The starting design is an antibody Fv, with a heavy chain (HC) and a light chain (LC), set against a DUF4864 domain-containing protein from Roseobacteraceae.

Target: MRIKLMAVLMVGALAGPVQAQVTPPPEAPETAVQGIEDVIANQLDALRDRNVDLAFTYASPMIQRLFGGPENFGRMVSQGYPMVWNNASSRFVAQQDLGARILQQVMIQDATGGLHMLEYAMIQVDGAWKTDGVSVLPLPDVGV

Starting design: VH: QITLKESGPTLVKPTQTLTLTCTVSGFDVDDYNIHWIRQPPGKALEWLGVIGFFDYKEYNAAFMSRLTITKDNSKNQVVLTMNNMDPVDTATYYCARTELTAHYFDYWGQGTLVTVSS VL: DIQMTQSPSSLSASVGDRVTITCKASQDITALLAWYQQKPGKAPKLLIYDAVVRYTGVPDRFSGSGYGTDFTFTISSLQPEDIATYFCQQDYDLPRTFGQGTKLEIK

Folding the sequences together gives this model.
């Protein structure tokens, strides 16, 4: 999946500050968003390709311990998150920064055309973003 | 409609074994983590343990010596067994769920009061 | 075990009042705290997760704040249907632990 939303963020960087520098560059707010989006997109692509070994590498240490290995992780996703296992496309909707933990809302369209709102909890481990949890959110009109 | 419902005896004598069943509807018990939580009268809720995907289980260390949680997928049920009941174990017992990788309890059962007395 | 100290244990307020309940963790739990509403004889209902995030379908008058050890739950304008017990829960570590609860009554 190649999510091109935020093109304003990185495309606008023609004069942008996100270039390599003498010290590690401070990330612009849009660069942090792109890093999280890239990880989620890469994991969705890996799952669509049934590459559970690769998908597992994007999971946090807690998630990895919880499922013990790529095979169990793949079974968990296929059984508990079938819309993720069978994702066709995705759109990044909203983000909430909680400090050490960032919540990213993702709209996923599954292979049958169904739409699902998900919330990915993201943490950094040794400078890399990792998925630390996924929740399926009720659609807005369900709570009325 | 997502529901969880606790069932079992409401009166247990000291030293007896309590068995409670959580019957779920609207989802498969294999797709979620099912937790047991209790609330003694006038006290805070106490987390007892969880059973989840495949063989995942965790128990509160304070209860683990006398606590067993099992799952029957064909009946969509989770069973709590607690040995050697004592009057201090009198509480309302709840089952509740979390998504496999989420941390908060999105649905709870109504709870069942279990009284332990002679 | 992480202890959750909640205050006050009970309070009375009038319809329209701003109500505030606090919860303190015995150690840093980051934002991994949830707030629940429980009416007598009913199942607990999730209101706020990750300290500040309103669960879908929860009215805007309910909010949460805090990070680390000190957390606050607020009802901006109390309604008659808000009579309930409210409690916090940490989800940072096992065992999951809960505040004692705050019984809210309307005068």
């Amino acid at each position: 999946m190649r999510i091109k939303l935020m093109a304003v963020l990185m495309v606008g960087a023609l004069a942008g500050p996100v270039q390599a520098q003498v010290t590690p560059p401070p990330e612009a707010p849009e660069t942090a968003v792109q890093g999280i989006e890239d990880v989620i997109a890469n994991q969705l692509d890996a799952l669509r390709d049934r590459n559970v070994d690769l998908a597992f590498t994007y999971a946090s240490p807690m998630i990895q311990r919880l499922f013990g290995g790529p095979e169990n992780f793949g079974r968990m996703v296929s059984q508990g998150y079938p819309m993720v296992w069978n994702n066709a496309s995705s759109r990044f909707v909203a983000q909430q920064d909680l400090g050490a933990r960032i919540l990213q809302q993702v709209m996923i369209q599954d292979a049958t055309g169904g739409l699902h709102m998900l919330e990915y909890a993201m943490i950094q481990v040794d400078g890399a973003w990792k998925t630390d949890g996924v929740s399926v959110l009720p659609l807005p009109d369900v709570g009325v | 409609q997502i529901t969880l419902k606790e069932s079992g005896p409401t009166l247990v004598k000291p030293t007896q074994t309590l068995t409670l069943t959580c019957t779920v509807s609207g989802f498969d018990v294999d797709d979620y983590n099912i937790h047991w939580i209790r609330q003694p009268p006038g006290k805070a809720l106490e987390w007892l343990g969880v059973i989840g995907f495949f063989d995942y289980k965790e128990y509160n260390a304070a209860f683990m010596s006398r606590l067993t949680i099992t799952k029957d997928n064909s009946k969509n049920q989770v069973v709590l067994t607690m040995n050697n009941m004592d009057p201090v174990d009198t509480a309302t017992y709840y089952c509740a769920r979390t998504e496999l990788t989420a941390h908060y309890f999105d649905y709870w059962g109504q709870g069942t009061l279990v009284t332990v007395s002679s | 075990d992480i202890q959750m100290t909640q205050s006050p244990s009970s309070l009375s307020a009038s319809v329209g009042d701003r109500v505030t309940i606090t919860c303190k963790a015995s150690q840093d739990i980051t934002a991994l705290l949830a707030w629940y509403q429980q009416k007598p004889g009913k199942a607990p209902k999730l209101l706020i997760y990750d300290a500040v995030v309103r669960y879908t379908g929860v009215p805007d008058r309910f909010s949460g704040s805090g990070y680390g050890t000190d957390f606050t739950f607020t009802i901006s304008s109390l309604q008659p249907e808000d009579i309930a017990t409210y409690f916090c829960q940490q989800d940072y570590d096992l065992p999951r632990t809960f505040g004692q609860g705050t019984k809210l009554e309307i005068k």

Residues are numbered sequentially along each chain, not by an antibody scheme. CDR-H2 rests on the target's helices around Leu66, Phe67, Arg75 and Met76, while CDR-H3 reaches from those helices to the strand carrying Val134, Ser135 and Val136. The light chain covers target Leu98, Arg101, Leu103 and Glu119. All structures and outcomes here are computed, and none has been confirmed by experiment. Each variant is built on the running best and compared with it.

Q: HC Phe53 lies against target Phe67, Arg75, Met76 and Gln79, while LC Val52 only grazes Gln96 and Leu98. What does HC Phe53→Ser/LC Val52→Thr do?

A: Computed binding goes down sharply, and no reliable pose emerges. Loss of the aromatic ring is the likelier cause, but this variant cannot separate the two substitutions.

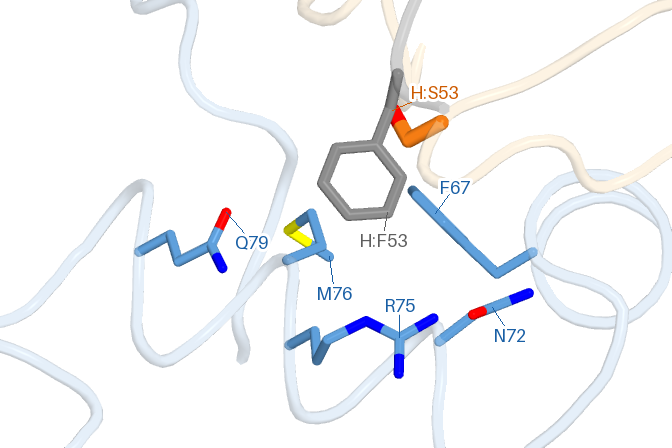
HC Phe53→Ser, with the old side chain gray, the new one orange, and target Phe67, Arg75, Met76 and Gln79 blue. Dashes in these pictures mark polar contacts in a single prediction; the text goes by what most predictions agree on, which may be fewer bonds.

Q: What if HC Phe53→Val is made alone, at the same helical patch?

A: The variant ranks far worse and cannot be placed on the target with confidence. Valine is hydrophobic, so the patch probably needs the reach and broad face of the ring as well as its nonpolar character.

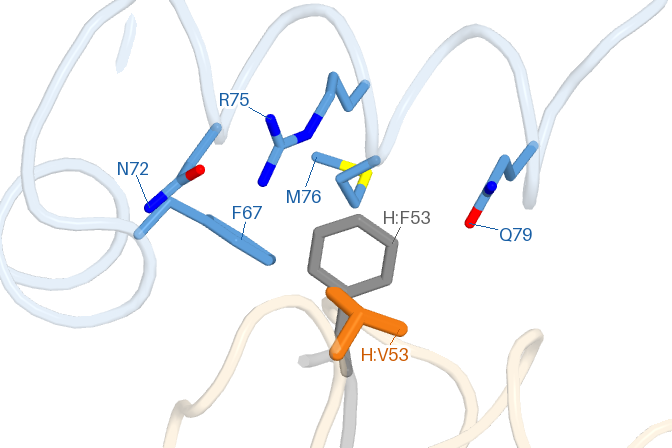
HC Phe53→Val beside target Phe67, Arg75, Met76 and Gln79.

Q: In CDR-H3, HC Glu99 contacts target Ser135 and Val136 and hydrogen-bonds to the Val136 backbone. How does HC Glu99→Gln fare?

A: It is expected to enhance affinity greatly and becomes the running best. Glutamine makes the same contacts, so these do not explain the gain. A neutral amide may be cheaper to bury against the strand than a charged carboxylate.

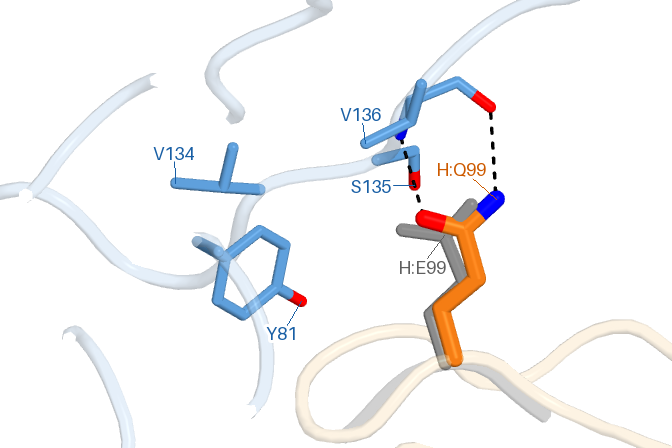
HC Glu99→Gln with target Tyr81, Val134, Ser135 and Val136.

Q: LC Asp50, in CDR-L2, touches target Leu98 and forms a salt bridge with Arg101. What follows from LC Asp50→Ile?

A: This variant underperforms in silico. Isoleucine settles against target Leu98 and Leu103, but the salt bridge is gone and the pose moves. The extra nonpolar contact apparently does not repay what the aspartate supplies.

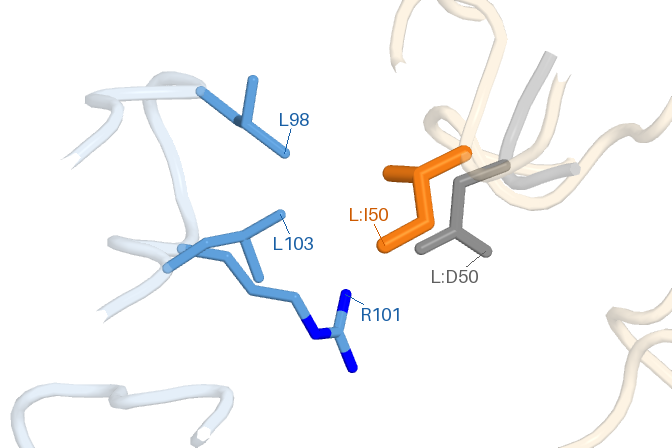
LC Asp50→Ile among target Leu98, Arg101 and Leu103.

Q: HC Thr101, in CDR-H3, nestles against target Ile63, Phe67 and Met76 and hydrogen-bonds to Tyr81 and the Val134 backbone. What is the effect of HC Thr101→Trp?

A: Computed binding goes down. Tryptophan reaches target Phe73 and Thr131 and bonds through its backbone to Tyr81 and Val134, but it loses Phe67 and the threonine's side-chain hydrogen bonds. The indole may be too bulky to sit comfortably, however much it touches.

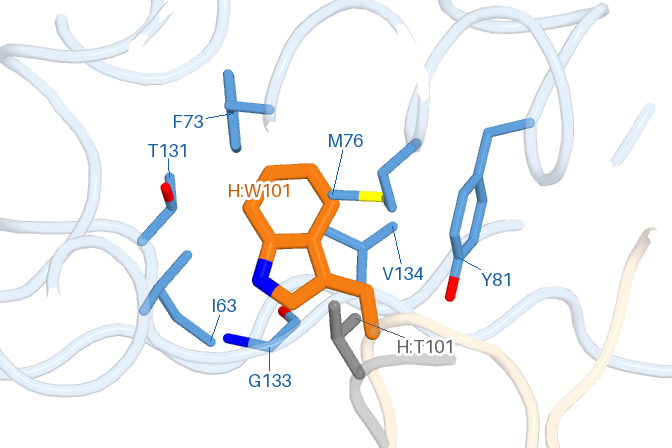
HC Thr101→Trp amid target Ile63, Phe73, Met76, Tyr81 and Val134.

Q: HC Gln99 lies along target Ser135 and Val136, bonded to the latter's backbone. Where does HC Gln99→Met rank?

A: It ranks far worse, with no dependable pose to inspect. Methionine is neutral and similar in length but lacks the amide, which suggests that this position needs hydrogen bonding and that removing the charge is not enough.

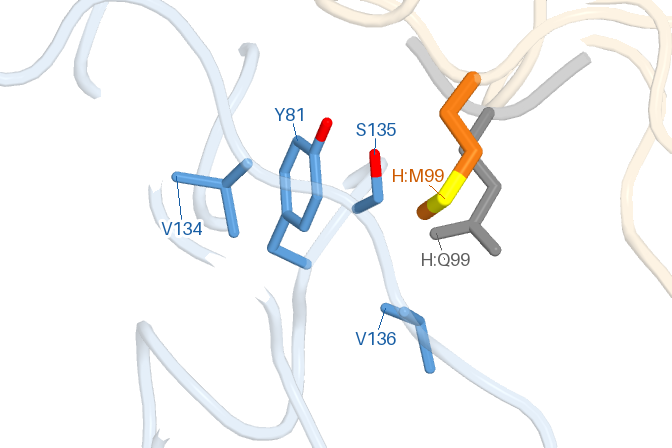
HC Gln99→Met near target Tyr81, Val134, Ser135 and Val136.

Q: The framework residue LC Tyr49 leans on target Glu119 and hydrogen-bonds to it. What happens with LC Tyr49→His?

A: Computed binding is essentially unchanged, and the running best keeps tyrosine. Histidine only brushes target Leu103 and Glu119, so the original hydrogen bond seems to contribute little.

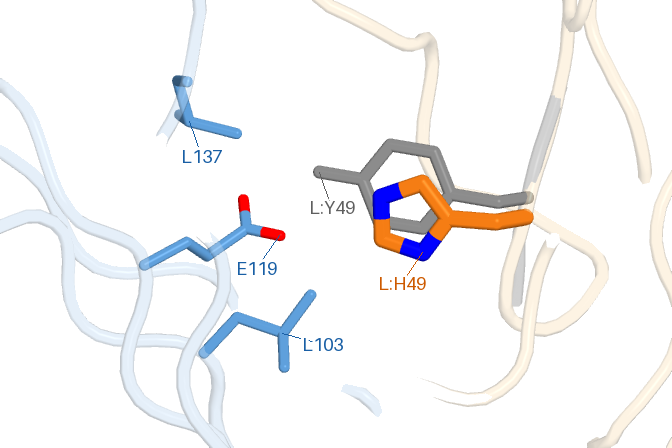
LC Tyr49→His next to target Leu103, Glu119 and Leu137.

Q: LC Asp50→Arg reverses the charge of the residue that touches target Leu98 and pairs with Arg101. How does it compare?

A: It is expected to reduce affinity severely. The arginine lies against target Leu98 and Leu103 but brings its positive charge close to Arg101. Turning attraction into repulsion would explain why it costs more than isoleucine does.

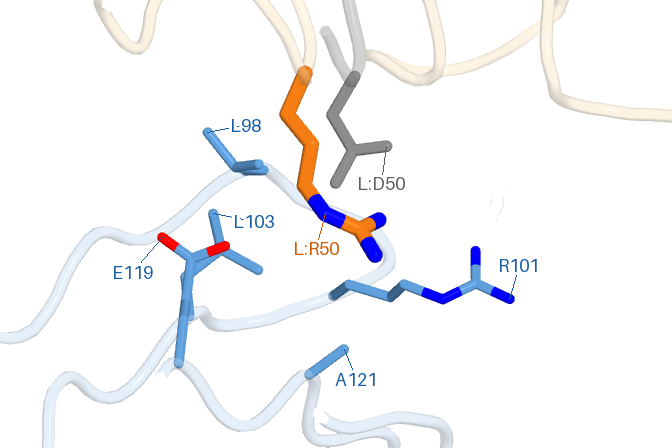
LC Asp50→Arg with target Leu98, Arg101, Leu103 and Glu119.

Q: In CDR-H1, HC Asp30 hydrogen-bonds to target Gln79 through both backbone and side chain. What does HC Asp30→Ser change?

A: The variant ranks about the same and is not carried forward. Serine makes both bonds too, so the negative charge appears unnecessary.

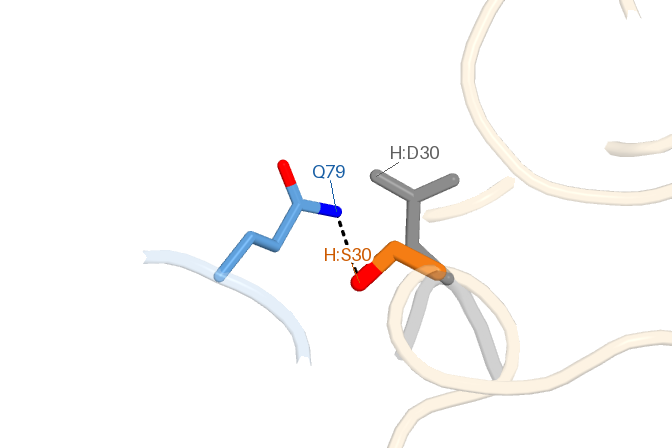
HC Asp30→Ser beside target Gln79.

Q: HC His103, in CDR-H3, makes only glancing contact with target Met62. How does HC His103→Arg perform?

A: It outperforms the running best by a wide margin in silico and is carried forward alongside HC Gln99. The arginine forms a salt bridge with target Asp132, although it also approaches the positive target Arg101. The new pairing plausibly outweighs that repulsion.

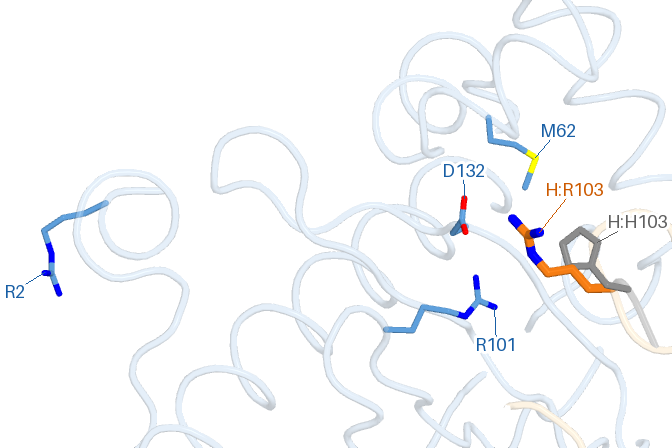
HC His103→Arg with target Met62, Arg101 and Asp132.

Q: HC Asp31, in CDR-H1, rests on target Gln79 and hydrogen-bonds to it. What comes of HC Asp31→Phe?

A: Computed binding goes down steeply. The ring contacts target Met76, Gln79 and Gly80, and the binder shifts. HC Leu100 picks up target Phe67, but HC Asp30 loses its backbone bond to Gln79, and HC Phe53 leaves Arg75 and Gln79. The added bulk probably displaces neighbours that matter more.

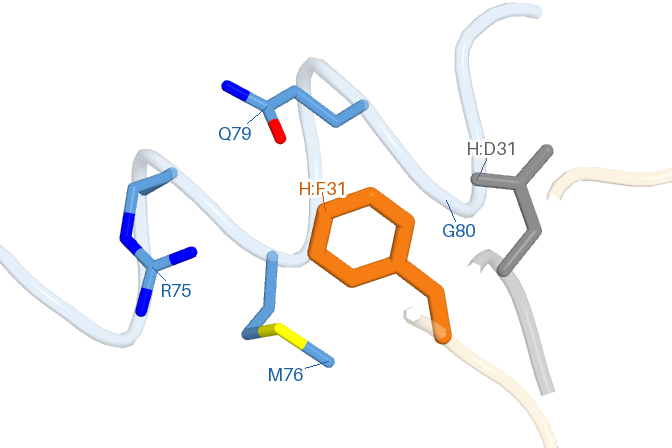
HC Asp31→Phe against target Arg75, Met76, Gln79 and Gly80.

Q: LC Ala31, in CDR-L1, scarcely reaches target Leu98. What does LC Ala31→Leu bring?

A: The ranking holds level, and alanine stays. Leucine meets target Leu98, Ala100 and Arg101, while LC Val53 gains contact with Leu103 and LC Tyr67 with Ala100. Across the interface, however, HC Asp31 loses its bond to target Gln79, so gains and losses may cancel.

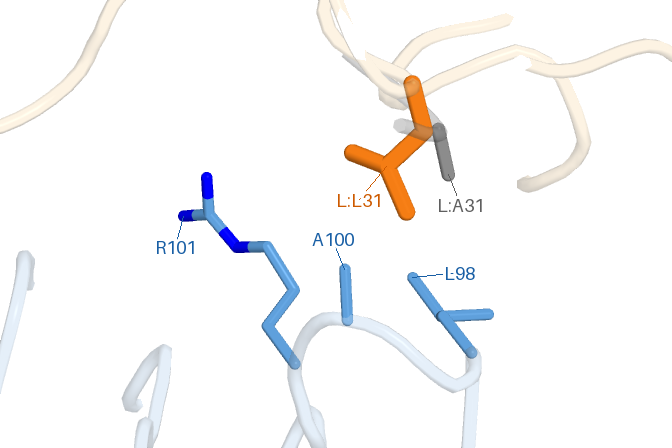
LC Ala31→Leu near target Leu98, Ala100 and Arg101.

Q: HC Asp31→Asn removes the charge from a side chain that touches and hydrogen-bonds to target Gln79. What is the result?

A: Predicted affinity hardly moves, and aspartate is retained. Asparagine stays against target Gln79 and bonds to its backbone, while HC Asp30 loses its own backbone bond to that residue. A small polar side chain seems sufficient here, charged or not.

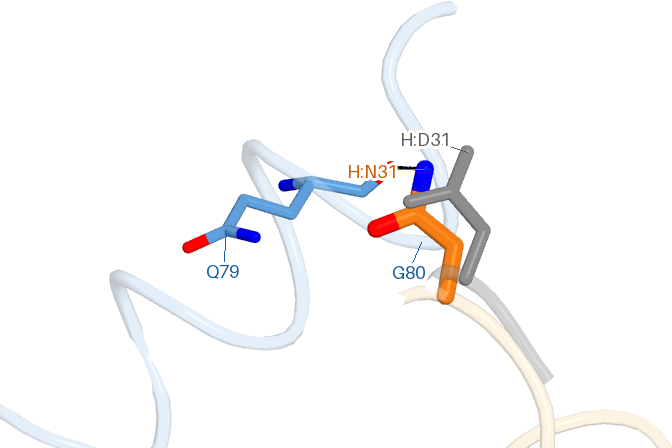
HC Asp31→Asn with target Gln79 and Gly80.

Q: HC Asp30 holds target Gln79 through backbone and side-chain hydrogen bonds. How does HC Asp30→Tyr do?

A: It performs on a par with the running best in silico and is not adopted. Tyrosine lies against target Gln79 without either bond. Together with the serine result, this points to a tolerant position.

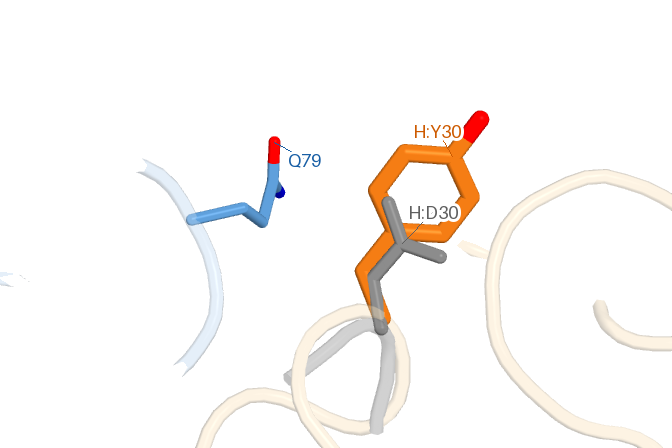
HC Asp30→Tyr next to target Gln79.

Q: In the running best, LC Ala31 skims target Leu98, and LC Asp50 sits against that same leucine. What does LC Ala31→Trp/LC Asp50→Ser do?

A: The pair ranks far worse. Tryptophan contacts target Ala100 and Arg101, serine hardly reaches Leu98, and the pose changes. HC Phe53 loses target Phe67, HC Tyr56 loses Leu66, and LC Leu32 loses Arg101. A light-chain disturbance thus seems to spread to the heavy chain, though neither substitution can be blamed alone.

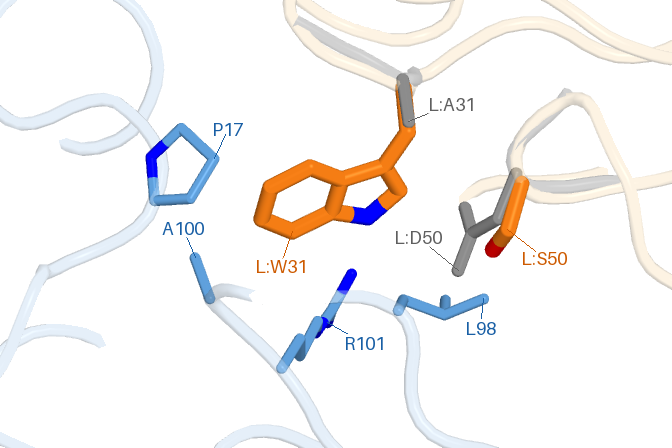
LC Ala31→Trp/LC Asp50→Ser near target Leu98, Ala100 and Arg101, with the old binder laid onto the new pose.

Q: HC Phe54, in CDR-H2, leans on target Arg75. HC Thr101 contacts Ile63, Phe67, Met76 and Gly133 and bonds to Tyr81 and Val134. How does HC Phe54→Glu/HC Thr101→Leu fare?

A: Computed binding goes up, and both substitutions join the running best. Glutamate forms a salt bridge with target Arg75. Leucine keeps the threonine's packing partners, including the Phe67 that tryptophan loses, and adds Tyr81 and Val134, bonding to both through its backbone. Charge pairing, a better-filled pocket or both could be responsible, since neither change is tested alone.

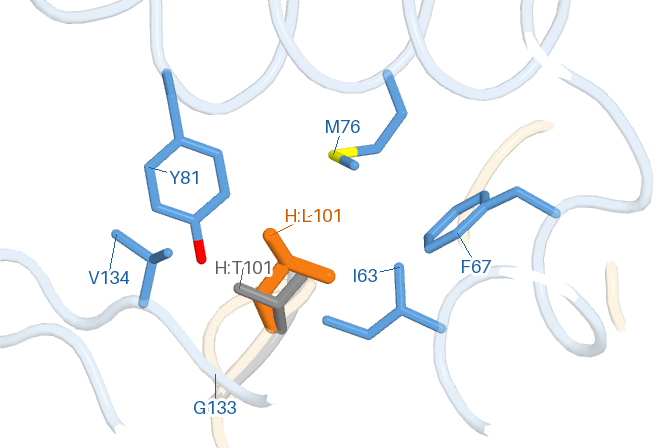
HC Thr101→Leu among target Ile63, Phe67, Met76, Tyr81, Gly133 and Val134.

Q: On this new background, HC Asp31 still touches and hydrogen-bonds to target Gln79. What does HC Asp31→Asn do here?

A: It again ranks about level, so aspartate remains. The pose shifts, with asparagine bonding to the target Gln79 backbone and touching Gln79 and Gly80. The repeat supports the view that charge matters little at this position.

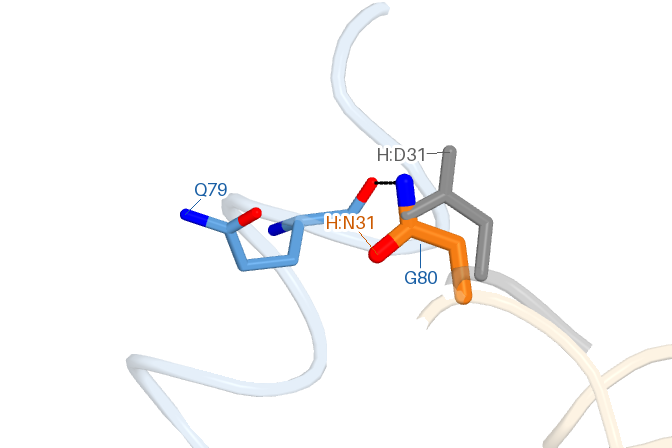
HC Asp31→Asn beside target Gln79 and Gly80.

The overall best carries HC Phe54→Glu/HC Glu99→Gln/HC Thr101→Leu/HC His103→Arg, with the light chain unchanged. It ranks far better than the starting design, and its interface is predicted with confidence.

Final design: VH: QITLKESGPTLVKPTQTLTLTCTVSGFDVDDYNIHWIRQPPGKALEWLGVIGFEDYKEYNAAFMSRLTITKDNSKNQVVLTMNNMDPVDTATYYCARTQLLARYFDYWGQGTLVTVSS VL: DIQMTQSPSSLSASVGDRVTITCKASQDITALLAWYQQKPGKAPKLLIYDAVVRYTGVPDRFSGSGYGTDFTFTISSLQPEDIATYFCQQDYDLPRTFGQGTKLEIK

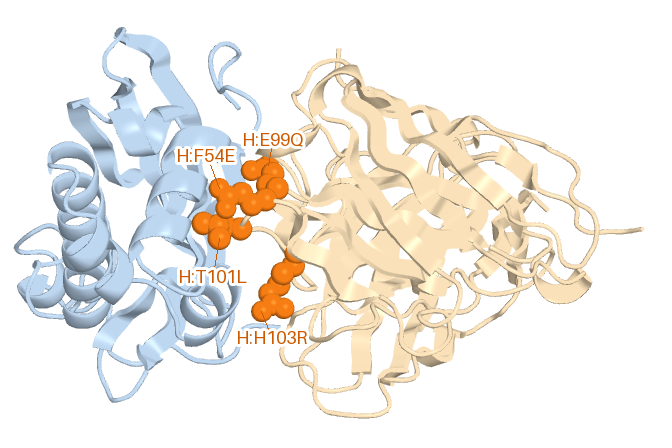
The whole final complex, with the target pale blue, the binder pale orange and the side chains that differ from the start as orange spheres.

Against this target, the predictions favor a binder anchored by CDR-H2 and CDR-H3. They prefer an aromatic ring at HC 53, against target Phe67, Arg75, Met76 and Gln79, and a neutral, hydrogen-bonding amide at HC 99, against the Val136 backbone. Arginine is strongly favored over histidine at HC 103, although its salt bridge to target Asp132 is absent from the final model, leaving the reason uncertain. Leucine at HC 101, in the pocket lined by target Ile63, Phe67 and Met76, and glutamate at HC 54, facing Arg75, are favored as a pair.

Aspartate is the best of the residues tried at LC 50, near target Arg101, even though that salt bridge does not persist either. HC 31 does best small and polar, whereas HC 30, LC 31 and LC 49 tolerate the single substitutions tried. The predictions argue against shrinking HC 53, making HC 99 nonpolar, putting a hydrophobic or especially a positive side chain at LC 50, and placing large rings at HC 31 or HC 101, where new contacts come at the expense of existing ones.